Nanobody variants against the histidine biosynthesis protein HisIE

The target was the histidine biosynthesis bifunctional protein HisIE from Lentilactobacillus, possibly a single domain of it.

Target sequence: MVPTIVVDDKTDQVLMMAYVNEESYQLSLKTMQTWFWSRSRKELWHKGETSGNTQQIVAIQIDCDEDTLLMRVIPAGPACHTGHTSCFYRTVVDKNQEE

Starting nanobody, numbered sequentially along the chain: QVQLVESGGGLVQAGGSLRLSCAASESTFSELIMGWFRQAPGPEREFVATISPDGDSTYYRNSVKGRFTISRDNAKNTVYLQMNNMKPEDTAVYYCAALKIPPGSRYAARVYWGQGTQVTVSS

Backbone model:
Amino acid sequence: MVPTIVVDDKTDQVLMMAYVNEESYQLSLKTMQTWFWSRSRKELWHKGETSGNTQQIVAIQIDCDEDTLLMRVIPAGPACHTGHTSCFYRTVVDKNQEE
Amino acid sequence: QVQLVESGGGLVQAGGSLRLSCAASESTFSELIMGWFRQAPGPEREFVATISPDGDSTYYRNSVKGRFTISRDNAKNTVYLQMNNMKPEDTAVYYCAALKIPPGSRYAARVYWGQGTQVTVSS
């Protein structure tokens, strides 16, 4: 199973990260929507099945050593269960310095 | 670039049938995973059905199993959705989609969408 980064295709915003195994990857291809594997629940996970916040796949990319996926999507709503567009909404450090 | 054009939408009475068609302008059509999606008012585009490149494997949303049938004709570069026993909840704009895996590309897969065709089921 591989880590998968989900990116908004229009904004390039990183929305979330989850894990994909062979079965969830094949479901993602077949449905053209993101499917993941929940390691804690030991089950397949169709993102947005209940909430309606599905993620329509635009492209799937793989990194140079082929152990990580990037999925570019059009989200129907917030990626985070907290209601935030992205799960990466809390800042630990922000240098915000360019000099 | 894959261009997709849907046709066959319209108004149908509950319990009735419609057949949607999607013509593709793509010389590698037989290599594409093809699918149908639908969108009622709102931001959500709902998965309906997909079909493997050779036509041997199909996958359906549970709510349409037994009522809808996806098929393809690779000689005509066309995918179909036969919709039977239609219900008001099937009312939506229906979109054709194609998943392409480019050879030797930094992209593992890419999805192309049609413009959509309106389907309205009256009670």

Nothing was measured experimentally; all structures and binding effects are computational predictions.

The first mutant was T50S/A108V. In CDR2, T50 had packed against target K30 and hydrogen-bonded to its backbone, while A108 in CDR3 had made side-chain and backbone contact with target I60. The pair was expected to raise affinity greatly, and the mutant became the current lead. S50 kept the hydrogen bond, whereas V108 only grazed target Y25, I60 and I62, and framework R45 stopped packing against target Q56. These contacts did not explain the gain.

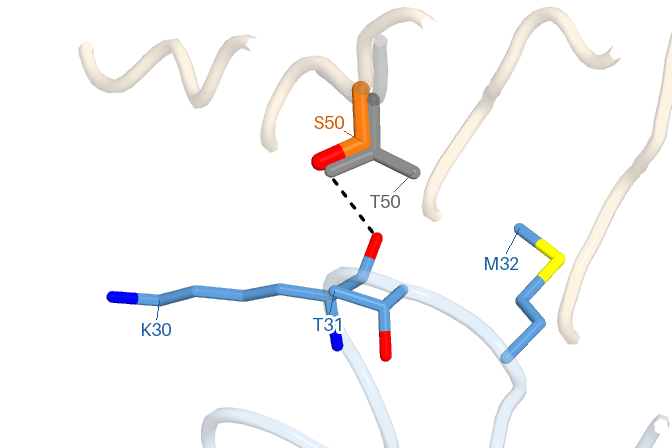
T50S beside target K30, T31 and M32, with the old side chain in gray, the new one in orange and target residues in blue. The close-ups each come from a single predicted structure, whose polar contacts are dashed; the text goes by what most predictions agree on, which may be fewer bonds.

Y59I/I101Y/R110F/V111M altered Y59, which lay against target L27 and T31, and V111, which packed on target M32, I57 and V58 and paired with the V58 backbone. I101 and R110 had only brushed the target. Predicted affinity was severely compromised. No reliable pose emerged; methionine may have been too long for the V111 site.

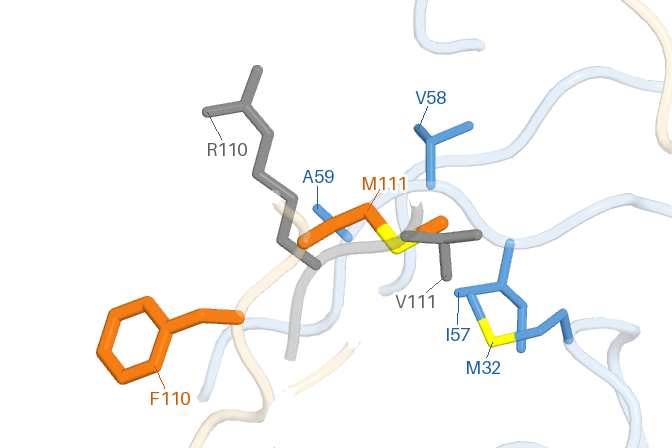
V111M and R110F near target M32, I57, V58 and A59.

Y59F/L99P/I101R/Y107L changed Y59 and I101 along with L99, which rested on target L29 and M32, and Y107, which in the current lead packed against target Y25, I62 and L69 and made a backbone hydrogen bond with Y25. With these edits, the binder was predicted to grip far worse. F59 kept its partners, but P99 lost L29, R101 found no steady partner and L107 moved to target A59 and Q61. Reduced hydrophobic packing and proline's backbone constraint may have contributed.

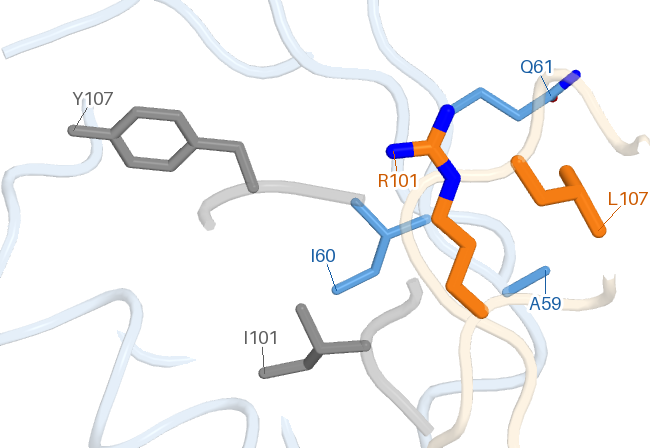
Y107L and I101R near target A59, I60 and Q61, with the old binder laid onto the new pose.

G35M/Y107I replaced the same tyrosine and G35, a CDR1 residue in faint contact with target M32. The edits were expected to lower affinity sharply. The complex could not be modelled with confidence, perhaps because there was little room for a long side chain where glycine had been.

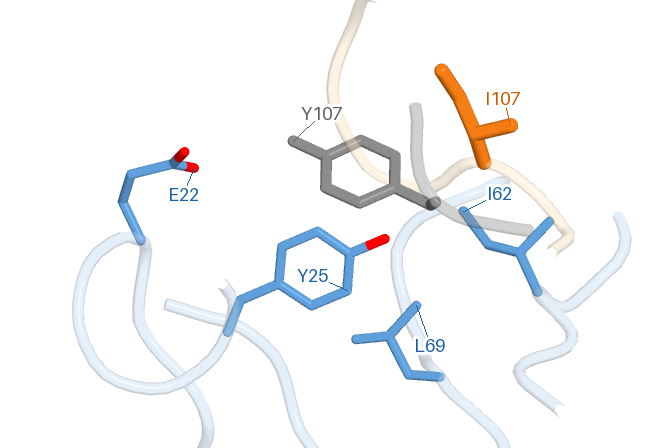
Y107I among target E22, Y25, I62 and L69.

Y107F/V108A removed the hydroxyl from the ring lying on target Y25, I62 and L69, and shortened the valine that grazed target Y25, I60 and I62. Predicted affinity fell. F107 preserved the tyrosine's contacts, while A108 reached only I60, weakly. This suggested a benefit from valine's extra nonpolar surface, although that edit was not isolated.

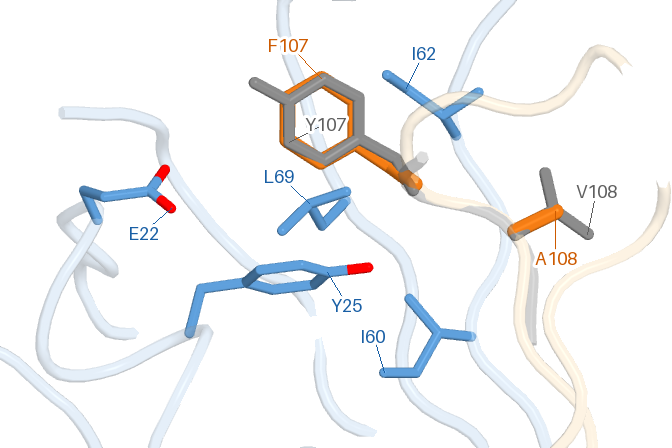
Y107F and V108A with target E22, Y25, I60, I62 and L69.

A98L/L99Y/Y107M/A109W lay entirely in CDR3. Besides L99 and Y107, it changed A98, at the edge of target M32, and A109, which packed against target I60 and paired with its backbone. The binder was predicted to hold the target much less well. No dependable pose was found, and the added bulk may have prevented the close approach that backbone pairing requires.

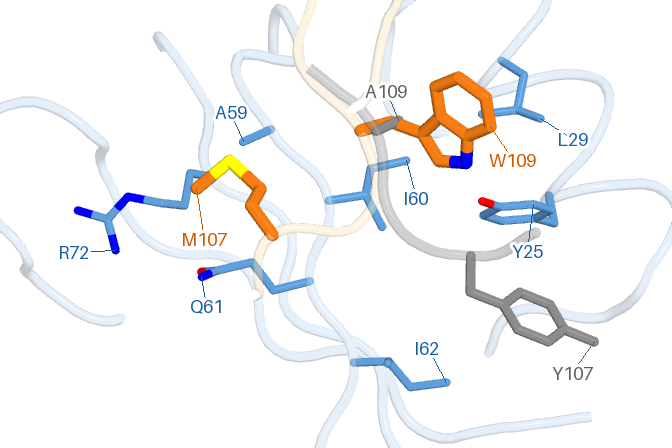
Y107M and A109W near target Y25, L29 and A59 to I62, with the variant laid onto the earlier pose.

P53W/D56G/Y107F/V108S combined edits at CDR2 residues lacking steady target contact with edits at the pair facing target Y25 and I62. It was expected to reduce affinity substantially. W53 and G56 gained no partners, F107 lost target L69 and the Y25 hydrogen bond, and S108 skimmed target Y25 and I60. Polar serine may have suited this hydrophobic patch poorly, or the CDR2 edits may have reshaped their loop.

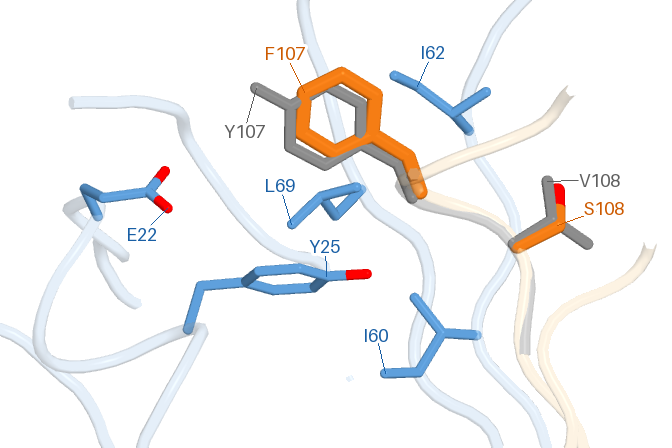
Y107F and V108S with target E22, Y25, I60, I62 and L69.

S50Y/R110Y put aromatic rings in place of the serine bonded to the target K30 backbone and the arginine that brushed target V58 and A59. The predicted affinity class was markedly compromised. No credible pose resulted, plausibly because tyrosine could not fit where a short side chain had reached the target's main chain.

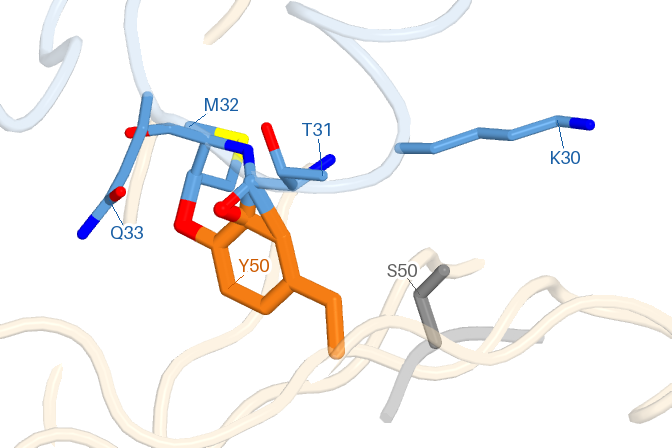
S50Y beside target K30, T31, M32 and Q33.

S50E/L99F/R106N/V108W changed S50, L99 and V108 together with R106, which formed a salt bridge with target E22 and a backbone hydrogen bond with target Y25. With this set, the modelled grip was far weaker. The binder could not be placed reliably; asparagine cannot form that salt bridge, and the larger residues may have crowded the interface.

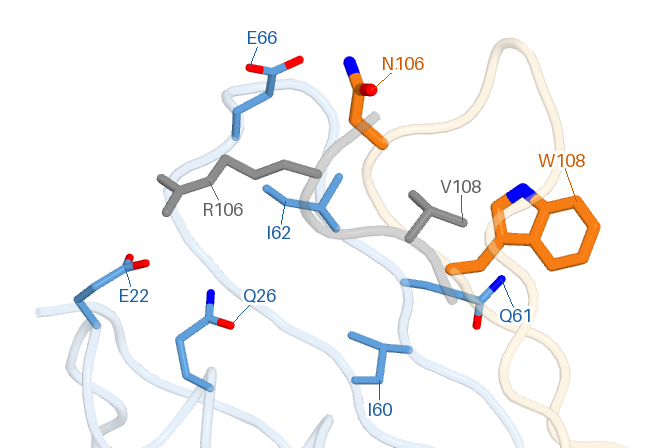
V108W and R106N near target E22, Q26, I60, Q61, I62 and E66, with the variant laid onto the earlier pose.

S50T/V108D restored the original threonine beside target K30 and replaced the valine near target I60 and I62. The pair was expected to lower affinity greatly, and yielded no trustworthy pose. Since the starting design had accommodated T50, the likelier cause was aspartate's charge against the isoleucines.

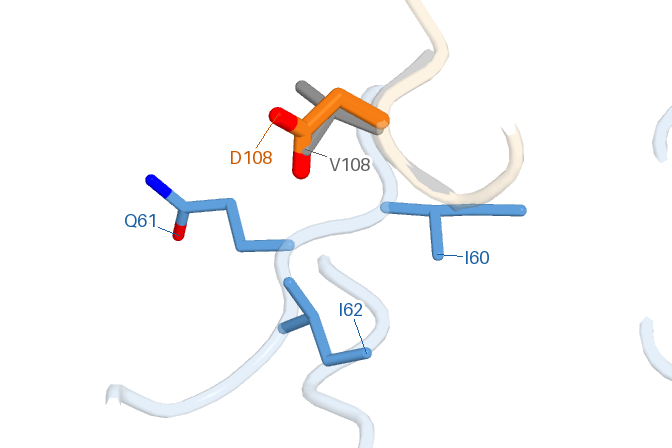
V108D beside target I60, Q61 and I62.

Y59F/A98W/Y107E/V111L altered the tyrosines lying on target L27 and Y25, respectively, and the alanine and valine next to target M32. Predicted affinity was heavily compromised. The pose was unresolved, possibly because of crowding around M32 or a new charge on a largely nonpolar surface.

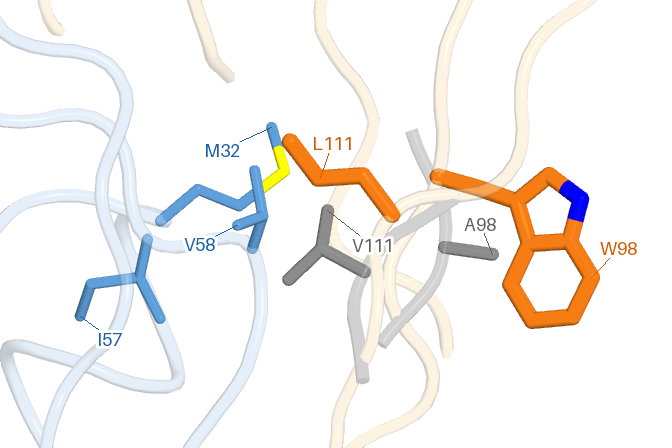
V111L and A98W near target M32, I57 and V58.

In I33V/S57E/I101Q/Y107V, I33 of CDR1 had packed against target L29, which I101 also brushed. S57 of CDR2 had no steady partner, and Y107 lay on target Y25, I62 and L69. With these edits, the binder was predicted to grip better, and all were carried forward as the current lead. E57 formed a salt bridge with target K30, and V33 packed against K30 and target M32. Q101 and V107 made only light contact, but R106 and V108 now paired with the backbones of target I62 and I60, respectively. The charge pair and this strand-like pairing probably outweighed the lost aromatic packing, though no single edit could be credited.

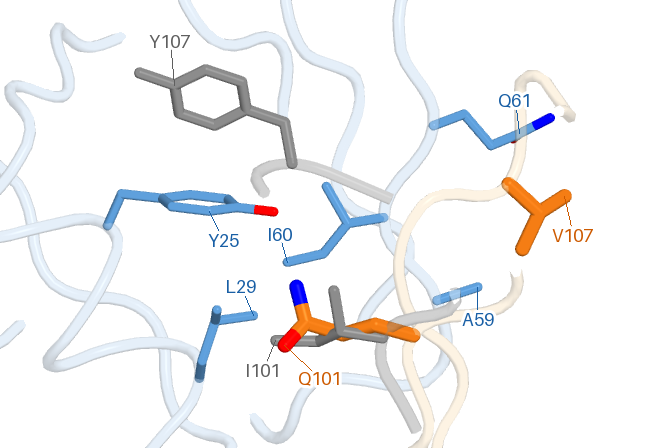
Y107V and I101Q near target Y25, L29, A59, I60 and Q61, with the old binder laid onto the new pose.

G35F/S50V enlarged the glycine bordering target M32 and removed the hydroxyl beside the target K30 backbone. It was expected to weaken affinity considerably. No convincing pose was obtained. Valine has no side-chain hydrogen-bond donor, and phenylalanine, like methionine before it, may have overfilled the glycine site.

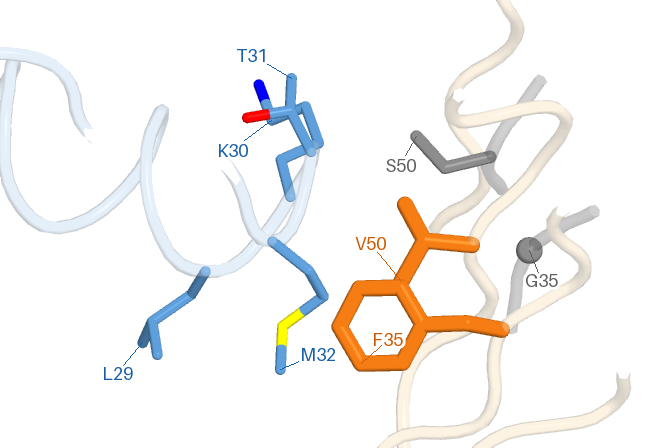
G35F and S50V beside target L29, K30, T31 and M32.

Y59R/R106S/V107L/V108L changed Y59, now packed against target L27, K30 and T31, and the CDR3 segment running along target A59 to I62. The predicted affinity class was compromised. R59 gained a salt bridge with target E49 but left L27 and K30, S106 lost the I62 backbone pairing, and S50 lost its hydrogen bond. L107 packed on target Q61, and L108 kept the valine's contacts. The new charge pair apparently did not offset the losses.

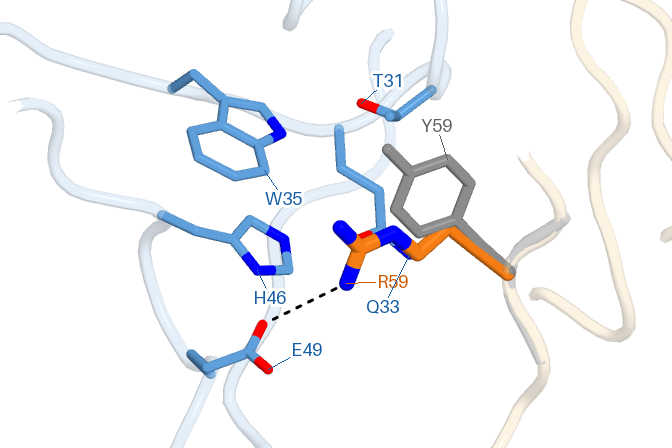
Y59R near target T31, Q33, W35, H46 and E49, with the old binder laid onto the new pose.

V33M/L99M/Q101G/V108I replaced the aliphatic residues flanking target M32, the glutamine that grazed target Y25 and L29, and the valine on target I60 and I62. The binder was predicted to grip much worse. With no reliable pose the cause was unclear, although methionines and glycine could have added unfavorable flexibility.

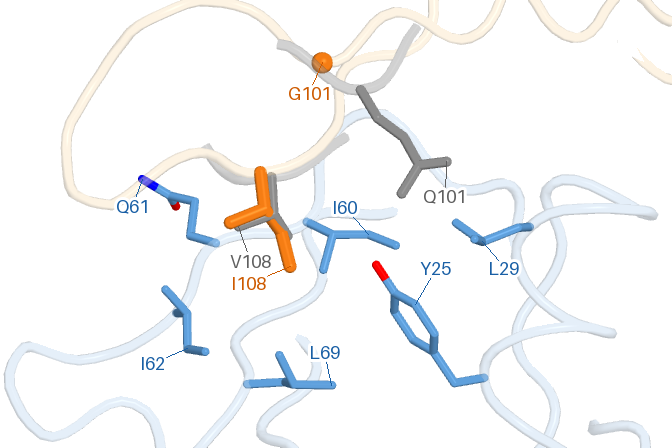
V108I and Q101G near target Y25, L29, I60, Q61, I62 and L69.

S50A/L99F altered the hydrogen-bond partner of target K30 and the leucine against target L29 and M32. The pair was expected to lower affinity steeply. No well-defined complex emerged, which could reflect the missing hydroxyl, an ill-fitting ring or both.

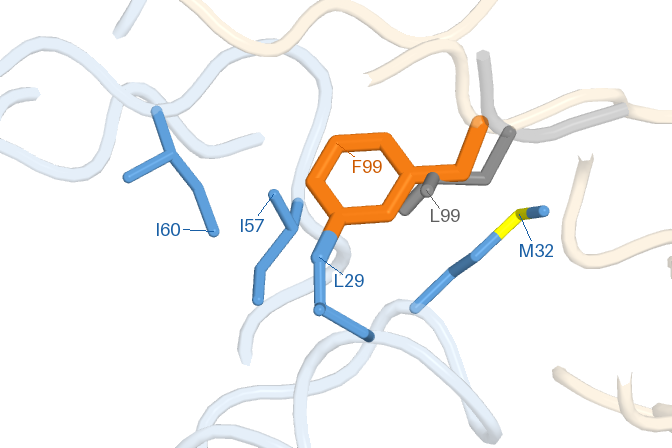
L99F among target L29, M32, I57 and I60.

S50Y/Y59F/R110L/V111L changed two CDR2 residues contacting target K30 and two CDR3 residues alongside target V58. Predicted affinity was severely compromised, and the pose was again uncertain. Because F59 had previously kept its packing, the extra bulk of Y50 or L111 seemed more suspect.

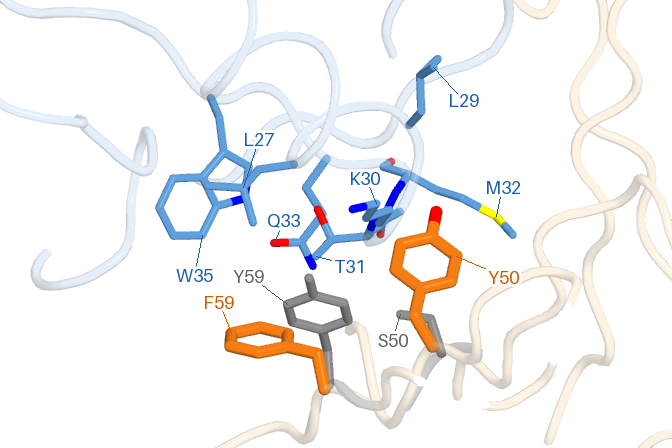
Y59F and S50Y near target L27, L29 to Q33 and W35, with the variant laid onto the earlier pose.

S50D/R106Y replaced the residues hydrogen-bonded to the backbones of target K30 and I62. With this pair, the computed grip was far poorer. No dependable pose was found. Ionized aspartate cannot donate a hydrogen bond as serine does, which may explain part of the loss.

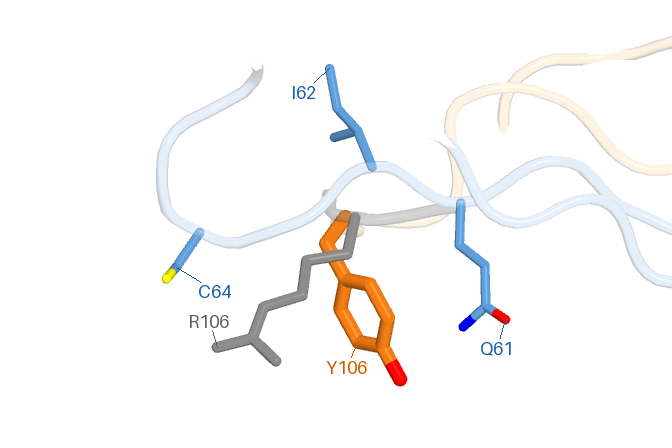
R106Y beside target Q61, I62 and C64.

V33A/A97V shrank the valine against target K30 and M32 and enlarged the CDR3 alanine against M32. The edits were expected to lower affinity. Both residues kept their partners, but the pose shifted: framework F37 and F47 left target M32 and T31, respectively, although framework E44 gained a salt bridge with target K10. Redistributing volume around M32 probably disturbed the fit.

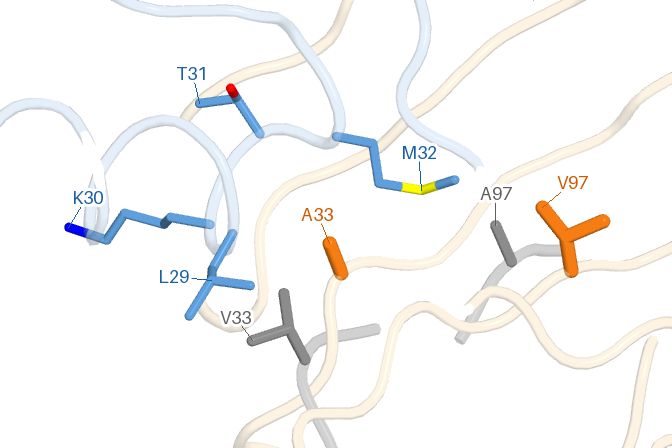
V33A and A97V beside target L29, K30, T31 and M32.

The best design overall carried I33V/T50S/S57E/I101Q/Y107V/A108V. Its predicted binding was far better than that of the starting nanobody, with moderate confidence in the interface.

Final sequence: QVQLVESGGGLVQAGGSLRLSCAASESTFSELVMGWFRQAPGPEREFVASISPDGDETYYRNSVKGRFTISRDNAKNTVYLQMNNMKPEDTAVYYCAALKQPPGSRVVARVYWGQGTQVTVSS

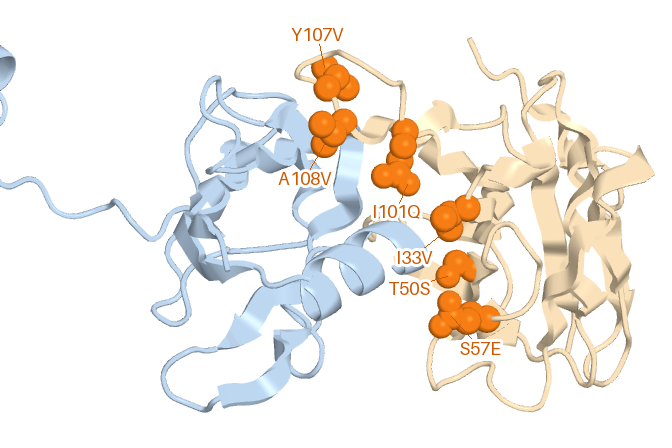
The whole final complex, with the target in pale blue, the binder in pale orange and side chains differing from the start as orange spheres.

The predictions favored a binder that engages both target L27 to Q33 and the target strand from Q56 to I62. At the first site, they favored compact hydrophobic residues around target M32 (binder V33, A97 and L99), aromatic packing from binder F37, F47 and Y59, a small hydroxyl at binder position 50 for the K30 backbone, and glutamate at 57 for the K30 charge. Along the strand, they favored backbone pairing through binder positions 106, 108, 109 and 111, with valine at 108 and 111, alanine at 109 and framework W113 against target Q56. An aromatic residue at 107 was dispensable in the final context. Although edits were never tested singly, the predictions disfavored mutants that added bulk at binder positions 35, 98, 109 or 111, removed the small hydroxyl at 50, replaced L99, or placed a polar or charged residue at 108.